# A nanobody interface on the antiterminator Rof

The site addressed on Rof, a transcriptional antiterminator from sulfur-oxidizing symbionts, posed a problem of mixed chemistry. Leucines and phenylalanines on its strands lay near acidic loops and an arginine, so a binder had to cover nonpolar surface while accommodating both kinds of charge. All structures and effects on binding described here were predicted by computation, not measured.

Target sequence: MSNYKPVSCDLHSQYELYAMHKTPITIQLRGNTAPLEGIIRDIRIMDNAEFLILSGTSDDENFIRLDTIRQVTPTGDADV

Starting nanobody: QVQLQESGGGLVQAGESLRLSCAASGGTSSIEAMGWFRQAPGKEREFVASILVDTRTSYAMDFVKGRFTISRDNSKNTLYLQMNSLKPEDTAVYYCAASDLAVIGPRKSYYAYWGQGTQVTVSS

Here is the predicted structure of the unmutated complex.
């Protein structure tokens, strides 16, 4: 059994909205690592933990366990 | 410094099996995920499968699903790829890769460490 703790319903809903609108997003993982960029394709349950499916420009779907994410923000796509 | 060494490649007939191994050494405590890629002559390196170190959650591409199984022995820092029902199109150099990101899947830039590769040749 994994030690996964589900994220809040508010965060889950926010990730689903990003996925529905195909919002380009930037993910900061816990720890001091470079941010990851892409589109959220879906949220999937694997081995009793939730994973964010991050899509790049082609067939490069990557899986990120939700509890390892520090923050998800829209990538700077607004006109300023 | 993390180092990866693959072994177990060779020449086999179509329909046979091989088991690849990848021994990790050096600063292995930073490794969060490991995976296998392959490269046929004249083609780009393509993702096969990867696995998270701590939960052993794994992901594999559809073209090998049901035939290849990825696994890891954490006590030996050794990654395995069991390849069953091999086909000539599986002929490639197979590379072990490791990441300091808790991310599995195909994006090569997420993998910071790479082995030298082991040749798998499947004859018809």
């Amino acid at each position: 059994m994994s030690n996964y703790k589900p994220v809040s319903c508010d965060l889950h809903s926010q990730y689903e909205l990003y996925a529905m609108h195909k919002t380009p997003i930037t993910i900061q993982l816990r720890g001091n690592t470079a941010p990851l960029e892409g589109i959220i394709r879906d949220i999937r349950i694997m081995d009793n933990a939730e994973f964010l499916i991050l899509s790049g420009t082609s067939d490069d779907e990557n899986f990120i366990r939700l509890d390892t994410i520090r923050q998800v923000t829209p990538t700077g796509d607004a006109d300023v | 410094q993390v180092q990866l060494q693959e072994s177990g490649g060779g020449l086999v007939q179509a329909g046979e099996s091989l088991r690849l191994s990848c021994a990790a050494s050096g600063g292995t405590s930073s490794i969060e995920a490991m995976g296998w890629f392959r490269q046929a002559p004249g083609k780009e390196r393509e993702f096969v499968a990867s696995i998270l170190v701590d939960t052993r959650t794994s992901y594999a591409m559809d073209f090998v699903k049901g035939r290849f199984t990825i696994s890891r022995d954490n006590s030996k820092n050794t990654l395995y790829l069991q390849m069953n029902s091999l086909k000539p199109e599986d002929t490639a150099v197979y590379y072990c890769a490791a990441s300091d990101l808790a991310v599995i899947g195909p994006r090569k830039s997420y993998y910071a460490y790479w082995g030298q590769g082991t040749q798998v040749t499947v004859s018809s």

Residues are numbered sequentially along each chain, without an antibody numbering scheme. Every edit was made in the binder, on the best design so far, called the current lead.

## CDR3 beside the acidic loop

The first step, Gly105Trp in CDR3, ranked worse than the starting design. The glycine backbone had hydrogen-bonded to target Asn62, whereas the variant could not be placed reliably. This close approach probably left no room for an indole ring.

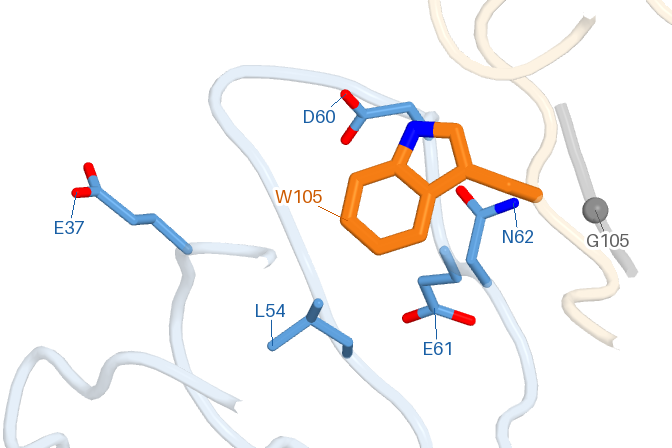
Gly105Trp laid onto the earlier pose near target Asp60, Glu61 and Asn62, with the old residue gray, the new one orange and the target's residues blue. Throughout, dashed lines are the polar contacts of just the one model drawn; only those that persist from model to model count as bonds in the text.

Gly105Tyr with Pro106Arg also ranked worse, again without a dependable pose. The proline had rested against target Asp60, Glu61 and Asn62. Arginine might have complemented those acids, but any benefit was perhaps outweighed by bulk at 105 or an altered loop shape.

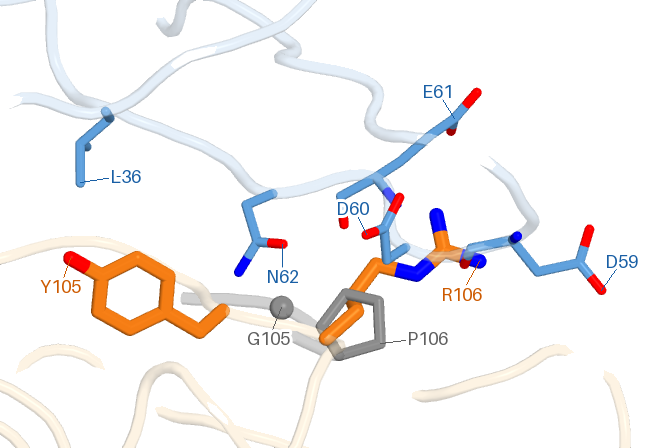
Gly105Tyr and Pro106Arg laid onto the earlier pose near target Asp60, Glu61 and Asn62.

## The binder's loops and the surface around target Leu29

Arg56Gly in CDR2 and Asp100Pro in CDR3 together ranked better and gave a new lead. Neither new residue touched the target consistently, although binder Thr57 gained packing against target Asp47. The contacts explained little; a change in loop conformation was one possibility.

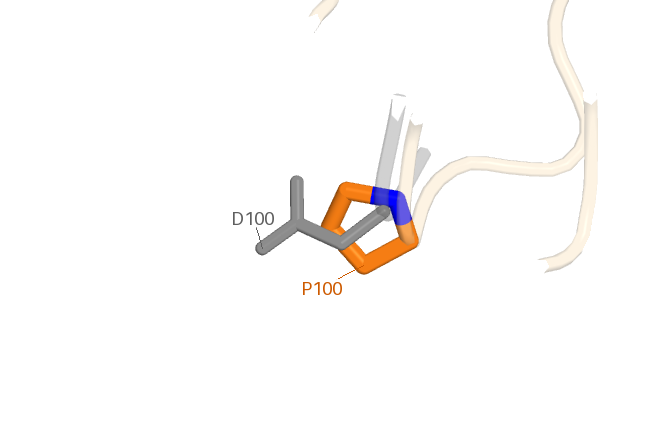
Asp100Pro, with no target residue near enough to be drawn.

Ile31Leu with Leu101Ile ranked better again and was carried forward. Position 31, in CDR1, made no lasting contact either way. Ile101 kept the leucine's contacts with target Leu29 and Thr33 and added Leu36, suggesting that its branching suited this largely nonpolar patch. The gain came despite binder Ala102 losing its packing on target Thr68, and binder Ile104 its hydrogen bond to target Asn62.

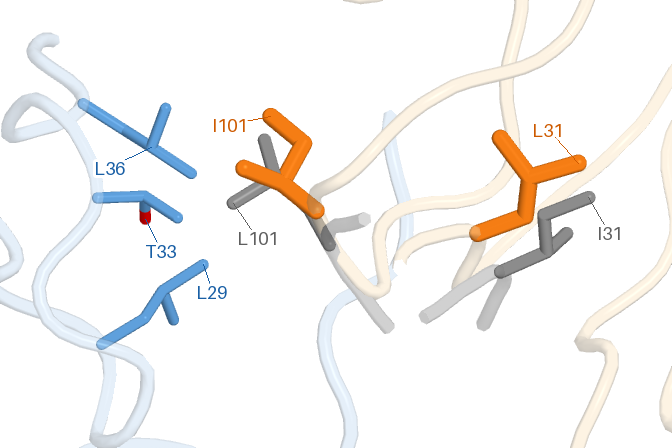
Ile31Leu and Leu101Ile, with target Leu29, Thr33 and Leu36.

The single edit Ala102Pro ranked better and became the current lead. Alanine had only grazed the surface, while proline settled against target Leu29 and Thr68. Its compact ring probably filled that space while stiffening CDR3.

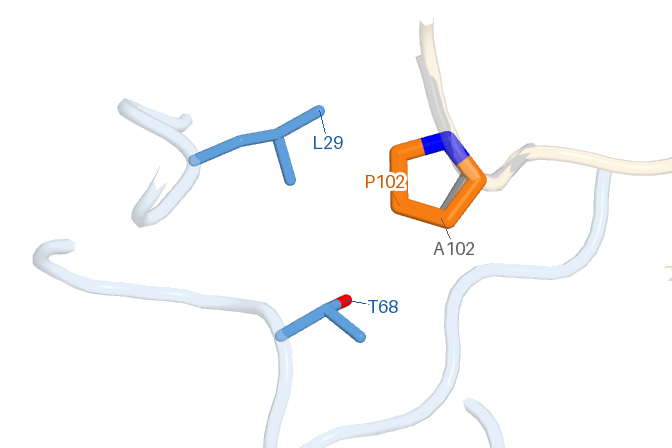
Ala102Pro beside target Leu29 and Thr68.

Ile101Leu combined with Tyr110Leu ranked worse. Leu101 exchanged target Thr33 and Leu36 for Thr68, while Leu110 kept the tyrosine's partners, target Leu36 and Asn62. Although new hydrogen bonds formed elsewhere, binder Asp54 lost its salt bridge to target Arg65, and binder Thr57 left target Met46 and Phe51, suggesting that the whole nanobody had shifted.

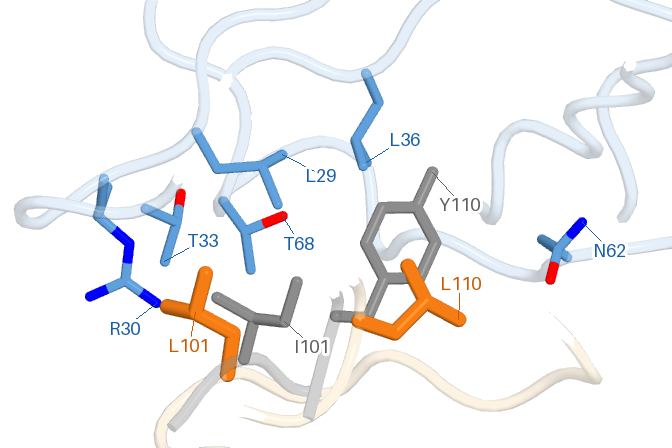
Ile101Leu and Tyr110Leu near target Leu29, Thr33, Leu36 and Asn62, with the old binder laid onto the new pose.

## The strand around target Phe63 and its flanks

With Tyr59Arg in CDR2 and Pro102Ile, the design ranked far worse. Arg59 retained the tyrosine's contact with target Phe63 and added a salt bridge to Glu61. Ile102, however, traded target Leu29 for Arg65, while binder Val103 and Ile104 lost their packing on target Ile64 and Phe63, respectively. The new ion pair apparently could not compensate for a poorly seated CDR3.

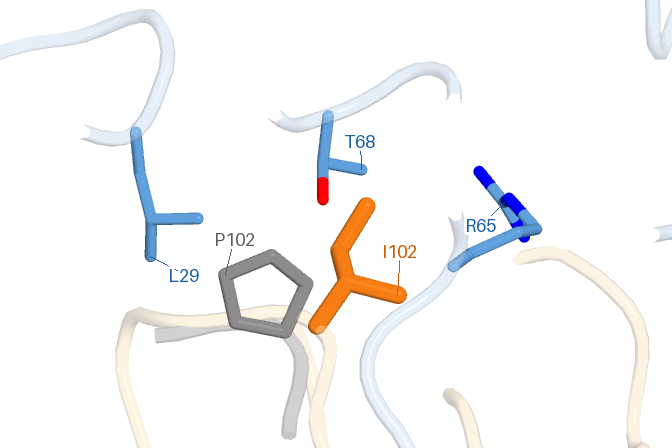
Pro102Ile among target Leu29, Arg65 and Thr68.

Pro106Ser with Tyr110Asn ranked about level with the current lead, which was retained. Serine replaced packing on target Asp60 with hydrogen bonds to the Glu61 backbone, and binder Tyr59 also bonded to that glutamate. Asn110 gave up packing on target Leu36 and Asn62 but hydrogen-bonded to the latter. Polar gains may have balanced the lost packing.

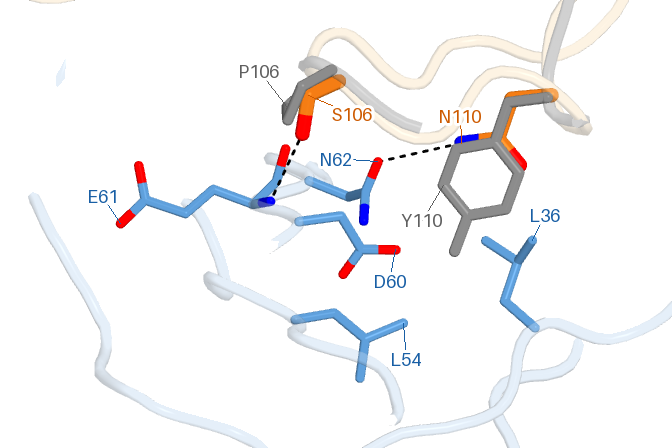
Pro106Ser and Tyr110Asn near target Leu36, Asp60, Glu61 and Asn62.

On its own, Pro102Tyr ranked far worse. Tyrosine kept target Thr68 and hydrogen-bonded to Arg65 but, like isoleucine before it, lost Leu29. The position appeared to need proline's compact shape or backbone restraint more than an extra hydrogen bond.

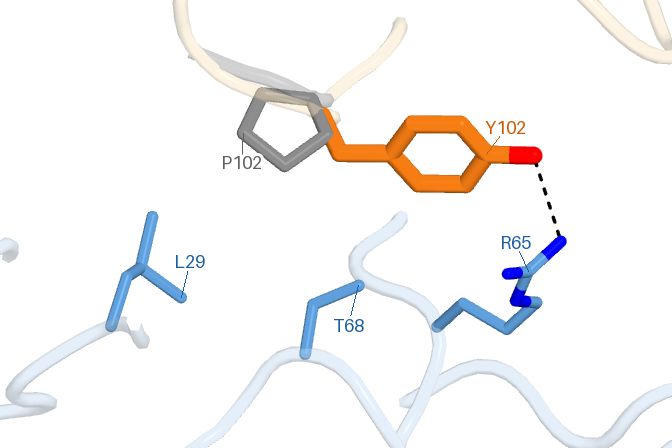
Pro102Tyr beside target Leu29, Arg65 and Thr68.

The next step paired Ser58Asp with Tyr110Asn and ranked worse. Position 58 only brushed target Met46 before and after. This time Asn110 made no hydrogen bond and scarcely reached target Leu36 or Asn62, so the tyrosine's packing seemed to go uncompensated.

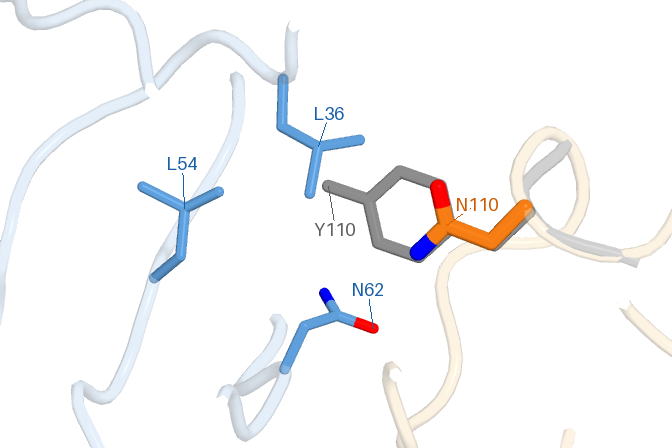
Tyr110Asn near target Leu36, Leu54 and Asn62.

## The charged borders at target Asp47 and Asp60

Thr57Tyr with Arg107Leu ranked far worse and yielded no trustworthy pose. Threonine had fitted against target Met46, Asp47 and Phe51, hydrogen-bonding to the aspartate, while arginine had formed a salt bridge with target Asp60. Crowding in CDR2, the missing charge in CDR3, or both could have been responsible.

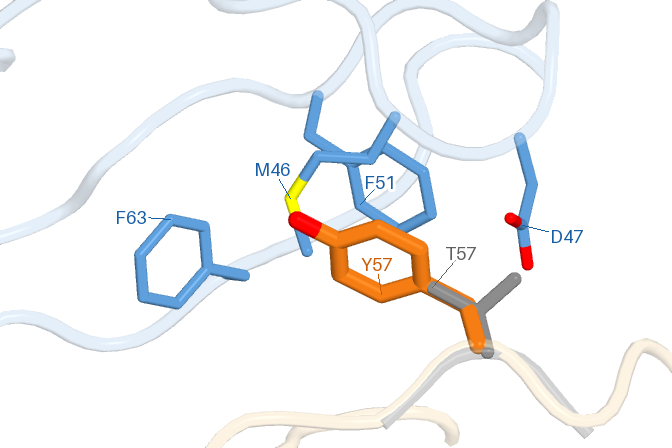
Thr57Tyr laid onto the earlier pose near target Met46, Asp47 and Phe51.

At the same positions, Thr57Glu and Arg107Lys ranked worse. Glu57 lost target Met46 and the hydrogen bond to Asp47, and it paired with target Arg65 while binder Asp54 ceased to do so. Lys107 kept the backbone hydrogen bond to target Asn62 but not the bridge to Asp60, so positive charge alone had not preserved that contact.

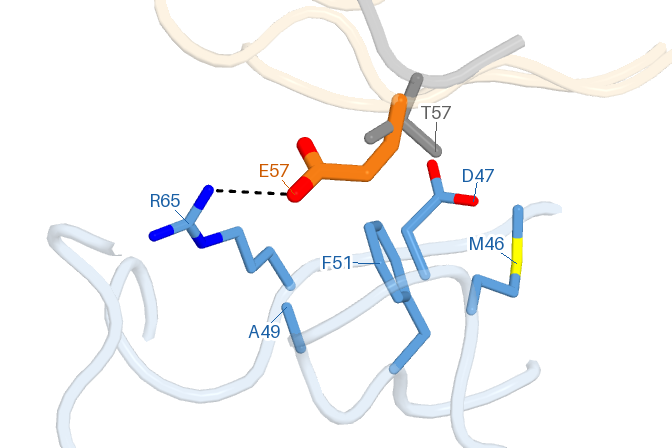
Thr57Glu among target Met46, Asp47, Phe51 and Arg65.

A design carrying Pro100Gln and Arg107Leu likewise ranked worse. Glutamine lost the proline's marginal contact with target Thr33. Leu107 maintained the backbone bond to target Asn62 but could not pair with Asp60, a plausible cost alongside a more flexible backbone at 100.

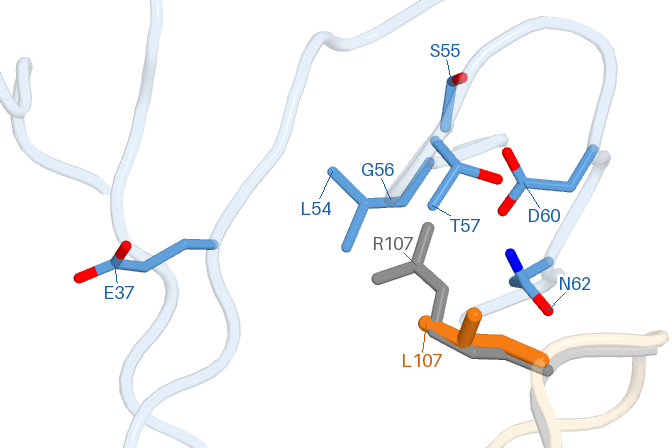
Arg107Leu near target Glu37, Asp60 and Asn62.

Pro102Ala with Arg107Ser ranked worse too. Alanine surrendered the packing on target Leu29 and only skimmed Thr68, undoing an earlier gain. Serine added a hydrogen bond to target Asn62 but lost the Asp60 salt bridge, so both edits may have contributed.

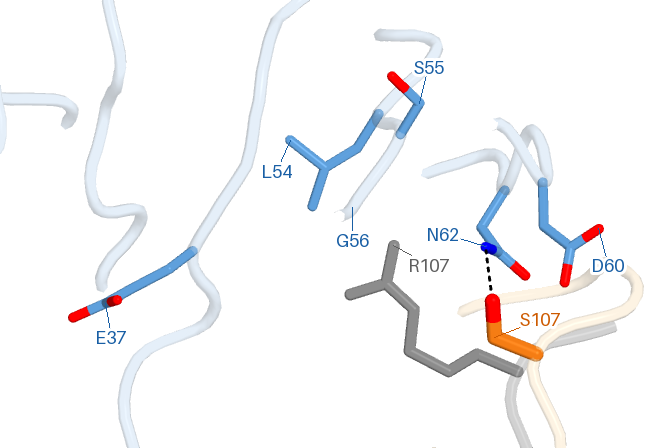
Arg107Ser near target Glu37, Asp60 and Asn62.

## The target's phenylalanines and the CDR3 contacts

Tyr59Val with Pro106Tyr left the ranking essentially unchanged, and the current lead stood. Valine still reached target Phe63. Tyr106 kept target Asp60, added packing on Glu61 and made backbone hydrogen bonds to Glu61 and Asn62. These gains were perhaps offset as binder Ile101 lost target Leu36 and binder Ile104 lost its packing on target Phe63.

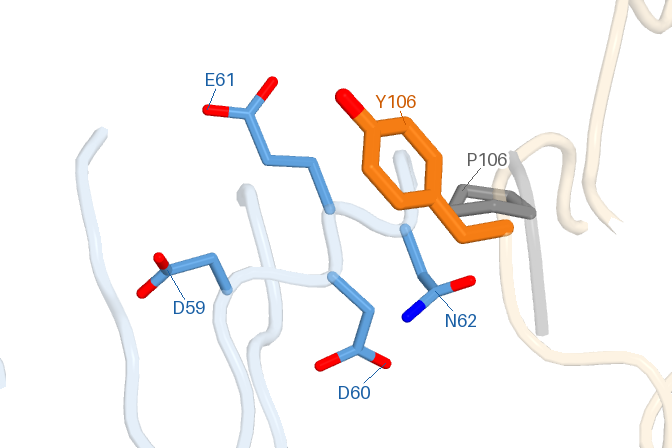
Pro106Tyr beside target Asp60, Glu61 and Asn62.

Leu52Lys together with Tyr110Arg ranked far worse, with no reliable placement. Leucine had covered target Phe51, and tyrosine had lain on target Leu36 and Asn62. Both edits brought charge to partly nonpolar surfaces, where shedding its water would probably be costly.

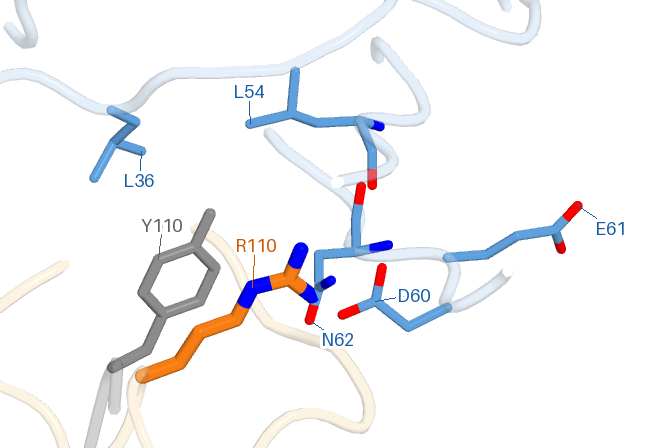
Tyr110Arg laid onto the earlier pose near target Leu36, Leu54 and Asn62.

Asp54Glu and Ile104Met ranked worse as a pair. Methionine preserved the packing and backbone hydrogen bond with target Phe63 and additionally reached Phe51. Glutamate lost the salt bridge to target Arg65, suggesting that this pairing depended on side-chain length as well as charge.

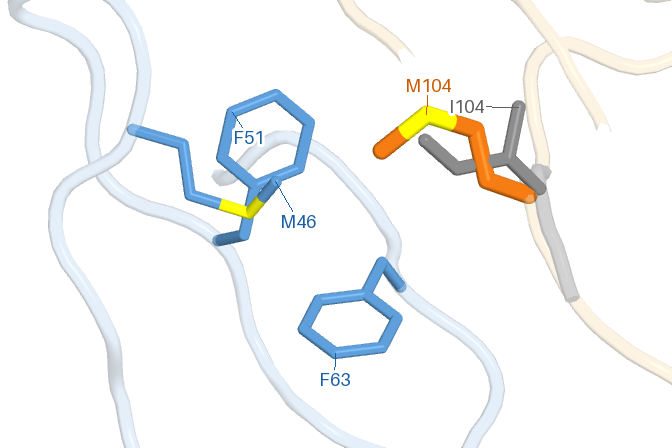
Ile104Met beside target Met46, Phe51 and Phe63.

Gly105Ile with Tyr110Asn ranked far worse, and its pose was uncertain. In the current lead, the glycine lay lightly against target Glu61 and Asn62. Because Asn110 had twice been compatible with a defined pose, bulk at 105 was the likelier cause.

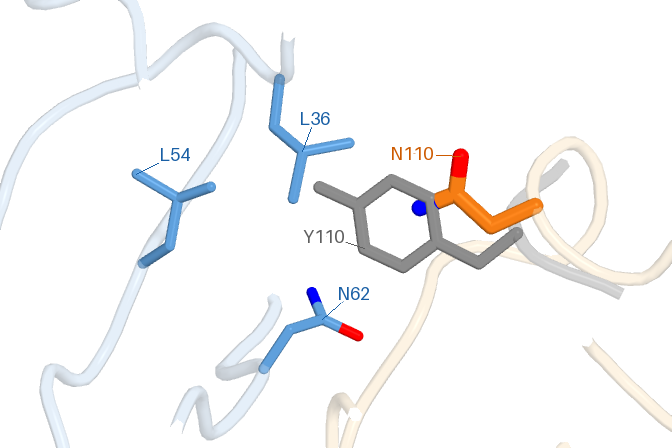
Tyr110Asn laid onto the earlier pose near target Leu36, Leu54 and Asn62.

Ile101Thr with Tyr110Met ranked far worse, also without a credible pose. Both original residues had touched target Leu36, with the isoleucine covering Leu29 and Thr33 as well. A smaller, polar residue and a flexible chain may have weakened that patch from both sides.

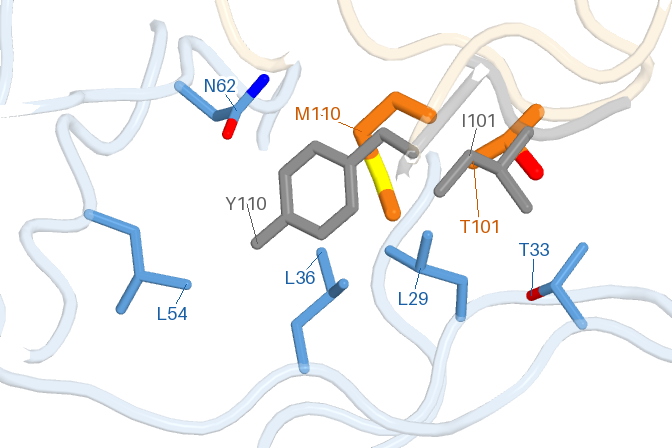
Ile101Thr and Tyr110Met laid onto the earlier pose near target Leu29, Thr33, Leu36 and Asn62.

## The interface as a whole

The best design was the lead established by Ala102Pro, which also carried Ile31Leu, Arg56Gly, Asp100Pro and Leu101Ile. It ranked far better than the start, and its interface was predicted with confidence.

Final nanobody: QVQLQESGGGLVQAGESLRLSCAASGGTSSLEAMGWFRQAPGKEREFVASILVDTGTSYAMDFVKGRFTISRDNSKNTLYLQMNSLKPEDTAVYYCAASPIPVIGPRKSYYAYWGQGTQVTVSS

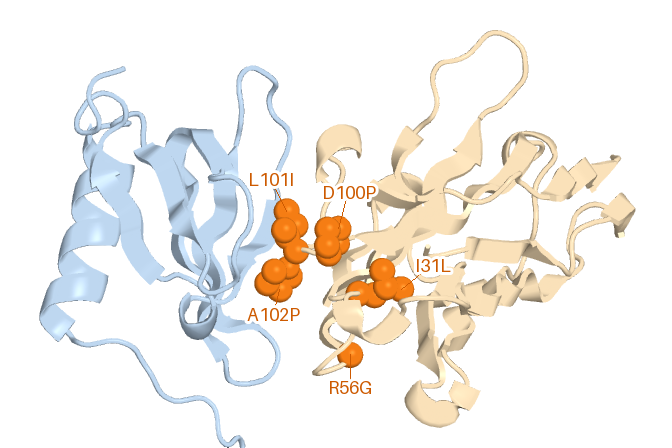
The final complex, with the target pale blue, the binder pale orange and side chains that differ from the start shown as orange spheres.

The predictions favored a compact, nonpolar stretch of CDR3: Ile101 on target Leu29, Thr33 and Leu36, Pro102 on target Leu29 and Thr68, and Val103 and Ile104 along the target strand from Asn62 to Ile64, with a backbone hydrogen bond to Phe63. In CDR2 they favored nonpolar side chains at 52 and 59 over target Phe51 and Phe63, and a small hydroxyl-bearing residue at 57 beside target Asp47.

Two salt bridges flanked this core, binder Asp54 to target Arg65 and binder Arg107 to target Asp60. Even conservative replacements broke them, although these were only tested alongside other edits. Position 106 appeared tolerant, and no design that replaced Tyr110, over target Leu36 and Asn62, ranked better. The predictions argued most clearly against bulk at Gly105 and large side chains at 102, and more tentatively against placing charge on the nonpolar patches or trading established packing for new polar contacts.